# Minibinder variants against 2-C-methyl-D-erythritol 4-phosphate cytidylyltransferase from Desulfobacteraceae

Target: MSDTENKEKFKNIAIIVAGGKGLRMQSSVKKQFIDLDGIPVIVRTLAAFDMHCRVDEIILVVPEQDLDFTRNDLLHRFSFSTPLHIIKGGVTRQDSVGNGLDKALKICIRPEITFVLIHDGVRPFVGENLVDRCLDGALKNGACIPVLGIFDTVKRADKNGKIICTLDRDGLFRAQTPQVFRLDLIVKAASYARNTDFLGTDEASICEHAKLPVDIVDGGPFNIKLTSPQDLIFAGLIIQAKKEAEIVGNSGFFN

Starting binder: MISEDDLMKFLKELDPEYAQYFQRAFKKDKKGKKIFLRVFSRLADDFKDSDDGEDFRRILRRIR

In silico complex, binder last:
């Protein structure tokens, strides 16, 4: 029996980024706060990481104007077993992730043995096995993201709407989250992006800009980002299908 | 009542790639496919029993 704890050797911190300019929902309620079968979208996302045995702490990043609501109402109605830190975001998604990384640095012991899972707050159906694939990939090479292939032909067009060319689909993918990085690597990449005024579309692009390699693993079809009213209908379908799968012992379909 | 083709049309309206992603997932897990089609058929029956243009809004409220 070991007399020393090795749990701190590799610490995994989820950084959940909520909020944004997405106004495709025709509701006055922000999409991350919309109830799905009685549970807010963001709470379902938090639960996916709270229940994951390899996630040691969670940092939730919300817009400043939502901080009091999220902390006082959201936590009051729900309980989490994994330590949960709620912090304010910044002007852009990249700034909000930066705030999450700063918090991760404060709570970790050593960034070289700490991993961060950076995830969209409106992706509530991320599967347990998908998270494991991302963690395993990042443990191997420092950075890993989940992706889906592209089946439709992809065209590049100019500002006037005229087609320039057809892109070769081989090696083209759609990125999902969680995007998983060793903390010391992503902090260095984020610092370099700030010093060079680079705005990335995701955290993988921040690493690409810093010339840090990023591996890919298979994503999942259920790991959708809820951006439209139609997505909410599909989310309801997923929830009911998951309930029935649990009854018949087929929950693995969603992982 | 509701066919697999109806589900695929719905998925294409969400995202052009979804029909392909879910067809591949359903090939790997036929029990999951059966569950999904049954749940979707049940939701579609609820749609047919409601008023015209309000079906979409009522579904949003029920999903909450």
């Amino acid at each position: 029996m070991s007399d020393t704890e090795n749990k701190e050797k590799f610490k995994n911190i989820a950084i959940i980024v909520a909020g944004g300019k997405g106004l495709r929902m025709q509701s006055s309620v922000k999409k991350q706060f919309i109830d799905l079968d009685g549970i807010p979208v963001i709470v379902r996302t938090l639960a996916a990481f709270d229940m994951h045995c390899r996630v040691d702490e969670i940092i939730l990043v919300v817009p400043e104007q939502d901080l009091d609501f999220t902390r006082n109402d959201l936590l009051h109605r729900f309980s989490f077993s994994t330590p949960l830190h709620i912090i304010k975001g910044g002007v852009t998604r990249q700034d909000s992730v930066g705030n999450g990384l700063d918090k991760a640095l404060k709570i970790c012991i050593r960034p070289e043995i700490t991993f961060v899972l950076i995830h969209d707050g409106v992706r509530p159906f991320v599967g347990e096995n998908l998270v494991d694939r991302c963690l395993d990939g990042a443990l191997k090479n420092g950075a890993c993201i989940p992706v889906l292939g592209i089946f439709d032909t992809v065209k590049r067009a100019d500002k006037n709407g005229k087609i320039i060319c057809t892109l070769d689909r081989d090696g083209l993918f759609r990125a999902q989250t969680p995007q998983v990085f060793r903390l010391d690597l992503i902090v260095k990449a984020a610092s370099y992006a700030r010093n060079t005024d680079f705005l990335g579309t995701d955290e993988a692009s921040i690493c690409e800009h810093a010339k840090l390699p990023v591996d890919i693993v298979d994503g999942g079809p259920f790991n959708i980002k809820l951006t439209s009213p139609q997505d909410l209908i599909f989310a309801g379908l997923i929830i009911q299908a998951k309930k029935e799968a649990e009854i018949v012992g087929n929950s693995g379909f969603f992982n | 009542m509701i066919s697999e083709d109806d589900l695929m049309k719905f998925l294409k309206e969400l995202d052009p790639e979804y029909a392909q992603y879910f067809q591949r997932a359903f090939k790997k897990d036929k029990k999951g496919k059966k569950i999904f089609l049954r749940v979707f058929s049940r939701l579609a029956d609820d749609f047919k029993d409601s008023d015209d243009g309000e079906d979409f809004r009522r579904i949003l409220r029920r999903i909450r």

All structures and effects here were computed, and none was confirmed by experiment.

## 1. Lys31→Glu/Val39→Ala

In the binder's third helix, Lys31 touched target Asn250, and Val39 lay against target Leu237, Gln240, Ala241 and Glu244. Incorporating both mutations was predicted to boost affinity, making this variant the current lead. Glu31 only grazed Asn250, while Ala39 kept Gln240 and Ala241. A smaller side chain may have fitted the target helix more easily, though neither mutation was tested alone.

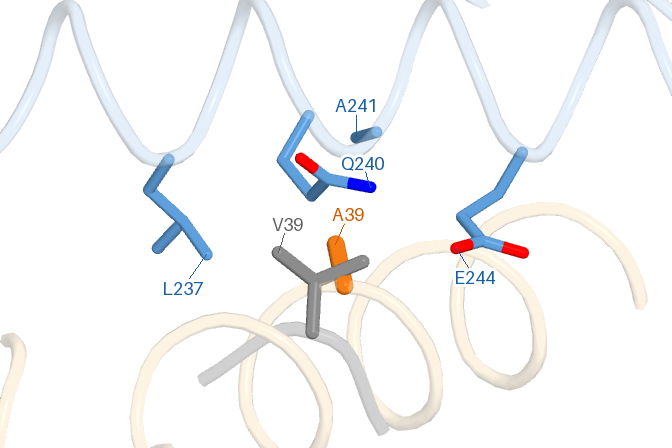
Val39→Ala with target Leu237, Gln240, Ala241 and Glu244; close-ups show old side chains gray, new ones orange and target residues blue. These views use one predicted model apiece and draw its polar contacts as dashes; some don't hold up in repeat predictions, and the text doesn't count them.

## 2. Gly32→Ala/Ile59→Val

Gly32 in helix 3 brushed target Phe253, and Ile59 in helix 4 brushed target Ile233. The pair was annotated as affinity-neutral in the prediction and was not kept. Ala32 reached Phe253 as binder Ala25 lost it, perhaps an even trade. Val59 stayed marginal.

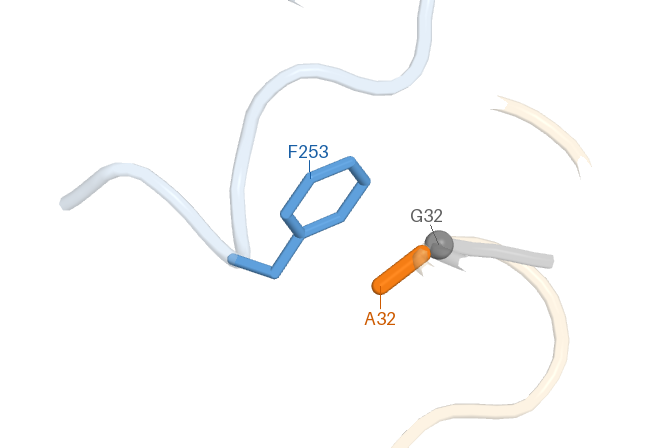
Gly32→Ala beside target Phe253.

## 3. Leu11→Ile/Gly32→Ala

Leu11 in helix 1 rested on target Phe234, and Gly32 skimmed target Phe253. The double substitution was about neutral for predicted affinity, so the current lead stood. Ile11 added target Leu237 and Ala32 met Phe253. Possibly offsetting this, binder Phe26 lost Phe253 and binder Asp15 neared the like-charged target Asp231.

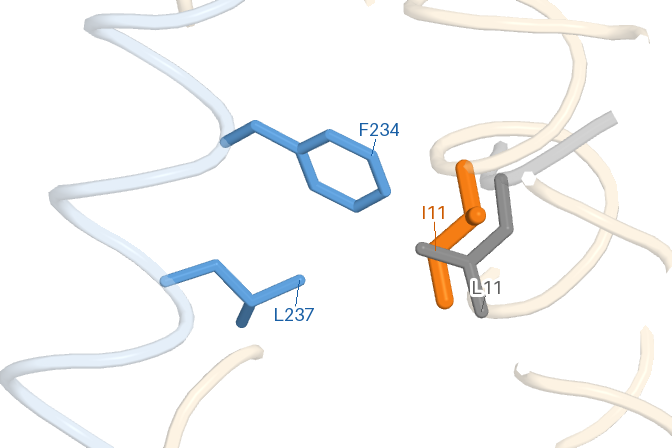
Leu11→Ile with target Phe234 and Leu237.

## 4. Leu11→Ile/Gln20→Gly/Ala25→Phe/Ile59→Val

Leu11 contacted target Phe234, and Ile59 grazed target Ile233. In helix 2, Gln20 touched target Phe151 and hydrogen-bonded to target Asp152, while Ala25 met target Phe253. Predicted binding rose, and all four mutations entered the current lead.

Phe25 bridged target Phe222 and Phe253, Ile11 added Leu237, Gly20 gave up the hydrogen bond, and Val59 remained peripheral. Filling an aromatic patch with a ring was a plausible cause, since Ile11 and Val59 had already appeared in neutral variants, but it was not isolated.

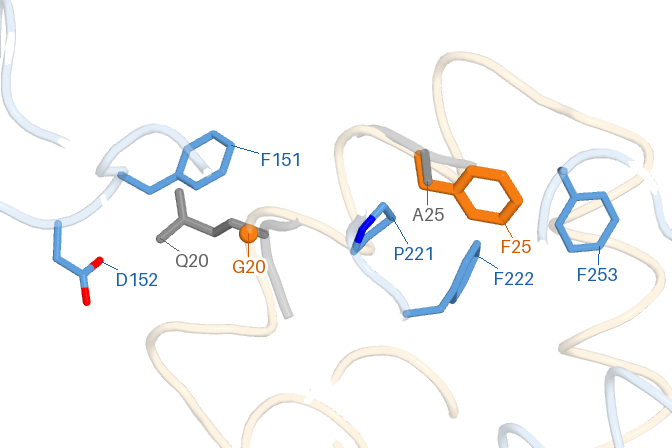
Ala25→Phe/Gln20→Gly with target Phe151, Asp152, Pro221, Phe222 and Phe253.

## 5. Leu14→Trp/Asp29→Met/Gly32→Ile/Asp55→Trp

Leu14 in helix 1 sat against target Gln230, Ile233 and Phe234. Loop residue Asp29 and Gly32 skimmed target Phe253, and Asp55 in helix 4 touched Ile233. Incorporating these mutations was predicted to reduce affinity sharply, and they were dropped. Every new side chain made contacts, including a Trp14 hydrogen bond to target Asp231, but binder Phe10 lost Ile233 and Ile11 lost Leu237. The added bulk may have displaced helix 1.

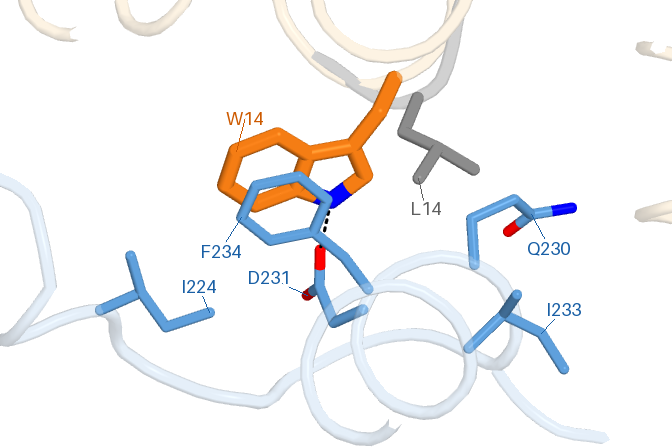
Leu14→Trp with target Ile224, Gln230, Asp231, Ile233 and Phe234.

## 6. Leu14→Ala/Tyr21→Asn

Leu14 covered target Gln230, Ile233 and Phe234. Tyr21 in helix 2 touched target Leu148, Gly149, Phe151, Arg174 and Pro221, and hydrogen-bonded to the Gly149 backbone. The computed annotation was strongly affinity-reducing, and the current lead stayed. Ala14 retained only Phe234, and Asn21 only Leu148 and Pro221. Lost hydrophobic coverage at one or both sites was the likely cost.

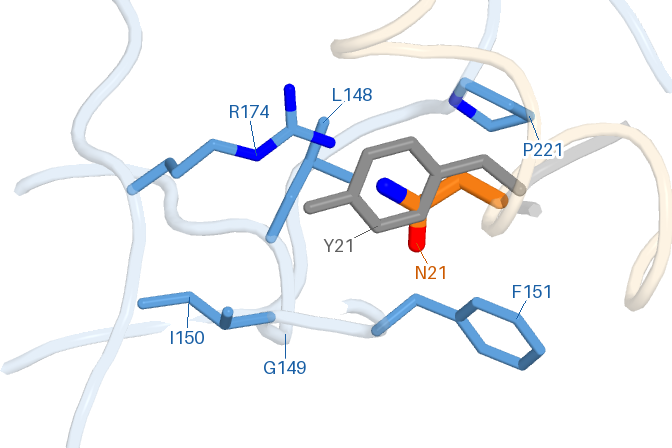
Tyr21→Asn with target Leu148, Gly149, Phe151, Arg174 and Pro221.

## 7. Glu13→Pro/Leu14→Tyr/Tyr21→Phe/Phe22→Met

Glu13 grazed target Gln230, beside Leu14 on target Ile233 and Phe234. Tyr21 bonded to target Gly149, and Phe22 touched target Pro221, Phe222 and Phe234. The substitutions greatly reduced predicted affinity and were discarded. Pro13 made no lasting contact, Tyr14 lost Ile233, Phe21 lacked the bonding hydroxyl, and Met22 kept only Phe222. Proline, having no backbone NH, may also have disturbed helix 1.

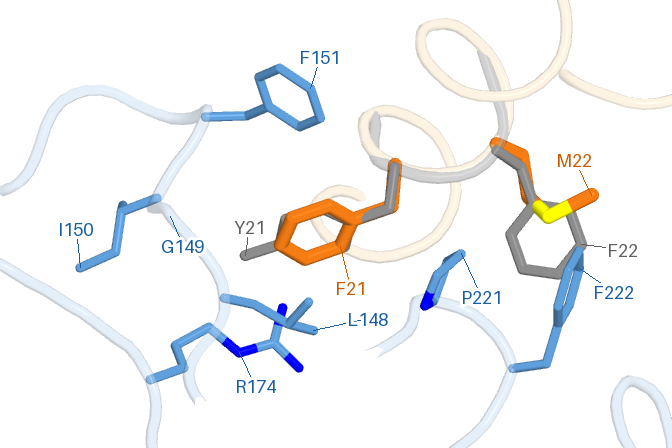
Tyr21→Phe/Phe22→Met with target Leu148, Gly149, Phe151, Pro221 and Phe222.

## 8. Phe40→Asp/Arg42→Lys/Phe56→Met

Phe40 in helix 3 and Phe56 in helix 4 lightly touched target Leu237 and Ile233, respectively. Arg42 met target Gln240 and formed a salt bridge with target Glu244. Predicted binding dropped steeply, leaving the current lead in place. The variant could not be placed reliably, so its contacts were unknown. The phenylalanines may have supported the binder's own core, where aspartate would fit poorly.

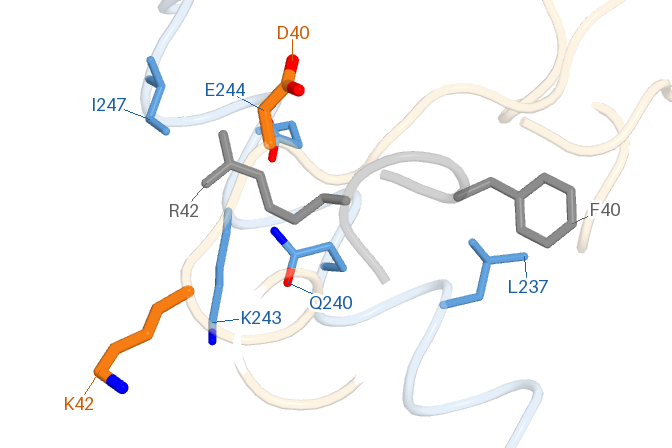
Arg42→Lys/Phe40→Asp laid onto the earlier design's pose, with target Leu237, Gln240 and Glu244.

## 9. Tyr21→Asn/Arg24→Lys

Tyr21 spanned target Leu148, Gly149, Phe151, Arg174 and Pro221, while Arg24, also in helix 2, leaned on Phe151. Incorporating the pair left predicted affinity about unchanged, and it was not adopted. Asn21 held only Phe151 and Pro221, Lys24 disengaged, and binder Tyr18 gained a hydrogen bond to target Asp231. Tyr21 thus looked replaceable, casting suspicion on Leu14→Ala in variant 6.

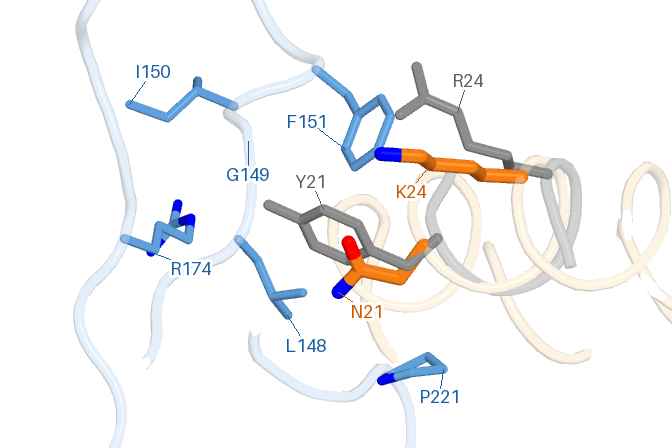
Tyr21→Asn/Arg24→Lys with target Leu148, Gly149, Phe151, Arg174 and Pro221.

## 10. Gly20→Phe/Phe56→Ile

Gly20 had slight contact with target Phe151, as did Phe56 with target Ile233. The prediction annotated this pair as strongly affinity-reducing, and it was set aside. Both new residues engaged those partners more fully, so their contacts did not explain the loss. As in variant 8, removing Phe56 may have unsettled the binder's fold.

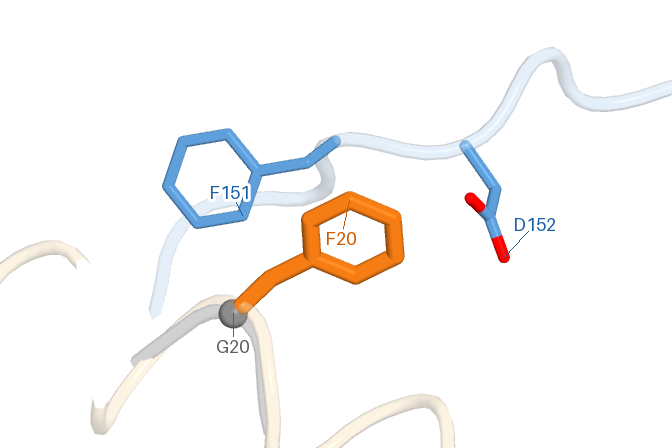
Gly20→Phe with target Phe151 and Asp152.

## 11. Glu13→Asp/Leu14→Thr/Arg24→Asn/Phe25→Leu

Glu13 and Leu14 touched target Gln230, with Leu14 also on target Ile233 and Phe234. Arg24 met target Phe151, and Phe25 joined target Phe222 and Phe253. The substitutions reduced predicted affinity and were not kept. Thr14 lost Gln230, while the other three retained their partners. Smaller side chains at 14 and 25 probably filled their hydrophobic sites less completely.

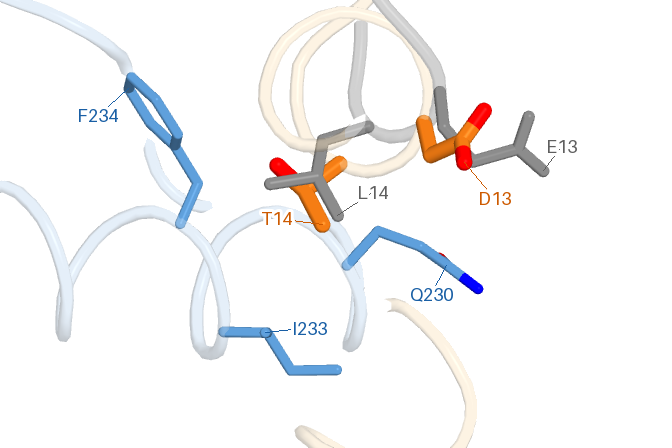
Leu14→Thr/Glu13→Asp with target Gln230, Ile233 and Phe234.

## 12. Asp29→Pro/Arg38→Ile

Asp29 brushed target Phe253, and Arg38 in helix 3 lay along target Glu244. Modelled binding fell greatly, so the current lead remained. Pro29 and Ile38 contacted the same partners, but binder Ile11 lost target Phe234. Proline may have reshaped the loop, and isoleucine offered Glu244 no complementary charge.

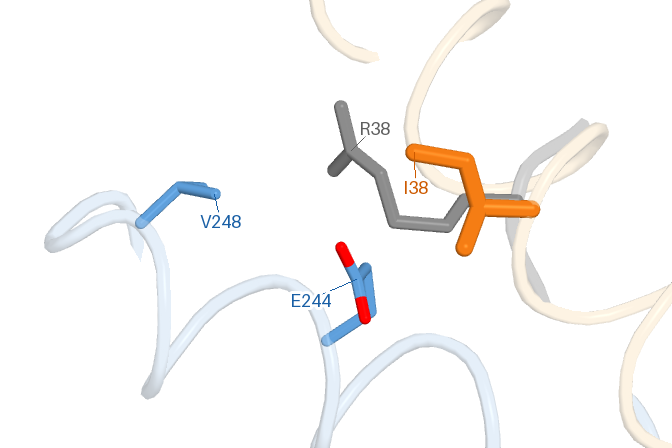
Arg38→Ile with target Glu244 and Val248.

## 13. Glu17→Met/Gly20→Ala/Phe25→Gln/Arg38→Lys

Loop residue Glu17 formed a salt bridge with target Arg174, and Gly20 skimmed target Phe151. Phe25 touched target Phe222 and Phe253, and Arg38 met target Glu244. Incorporating the four mutations lowered predicted affinity, and they were dropped. Ala20 met Phe151 and Lys38 stayed on Glu244, but Met17 touched Arg174 without pairing its charge, and polar Gln25 lost Phe222. Either loss could have contributed.

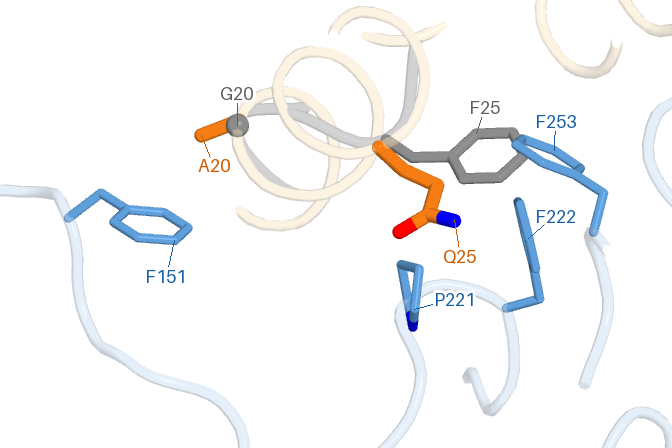
Phe25→Gln/Gly20→Ala with target Phe151, Pro221, Phe222 and Phe253.

## 14. Asp15→Ser/Phe22→Val/Gly32→Ala

Loop residue Asp15 sat near target Asp231, Phe22 touched target Pro221, Phe222 and Phe234, and Gly32 grazed target Phe253. The computed annotation was affinity-enhancing, and this variant became the current lead. Ser15 met Phe234 and Ala32 met Phe253. Val22 kept only Phe222, while binder Phe25 picked up Pro221. With Ala32 previously seen in neutral variants, relief of charge repulsion or repacking around Val22 seemed likelier causes.

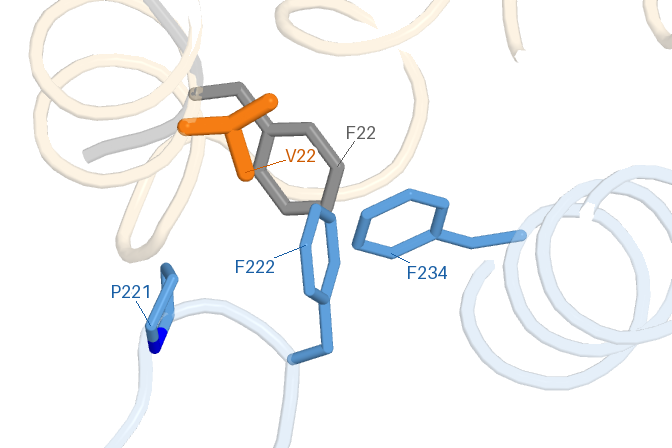
Phe22→Val with target Pro221, Phe222 and Phe234.

## 15. Glu17→Gln/Leu43→Asn

Glu17 paired with target Arg174, and Leu43 in helix 3 rested on target Leu237 and Gln240. The substitutions greatly reduced predicted affinity and were not retained. Gln17 replaced the salt bridge with hydrogen bonds, and Asn43 lost Leu237. Weaker charge attraction and lost hydrophobic cover were both plausible reasons.

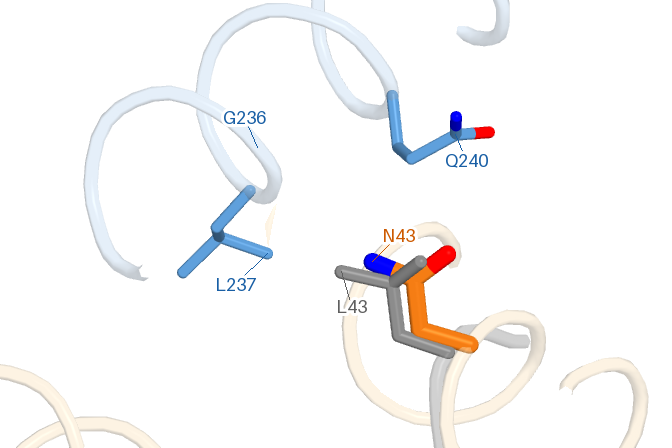
Leu43→Asn with target Gly236, Leu237 and Gln240.

## Final design and target preferences

Variant 14, which also carried the mutations of variants 1 and 4, was best overall. It had a confidently modelled interface and was predicted to bind far better than the start.

Final binder: MISEDDLMKFIKELSPEYAGYVQRFFKKDKEAKKIFLRAFSRLADDFKDSDDGEDFRRVLRRIR

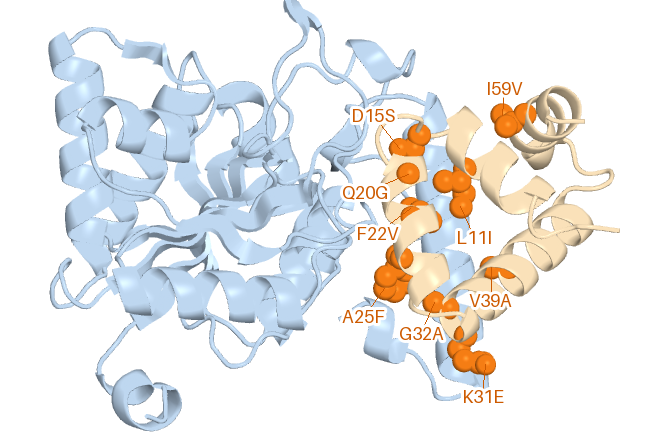
The final complex, with the target pale blue, the binder pale orange and side chains differing from the start as orange spheres.

The predictions favored hydrophobic coverage of target Ile233, Phe234 and Leu237 by medium-sized aliphatic residues at binder positions 11, 14 and 43. They also favored aromatic rings against target Phe222 and Phe253, supplied by Phe25 and the never-mutated Phe36. Complementary charges flanked this surface: binder Glu17 with target Arg174, and binder Arg38 and Arg42 with target Glu244. Small residues suited binder positions 15, 20, 22, 32 and 39, while Tyr21 appeared replaceable despite its broad contacts.

Because mutations always came in groups, these assignments remained inferences. The predictions argued against replacing binder Leu14 with larger or smaller residues, changing Asp29 or Phe56, introducing proline at 13 or 29, placing an acid near target Asp231, or making positions 25, 40 or 43 polar.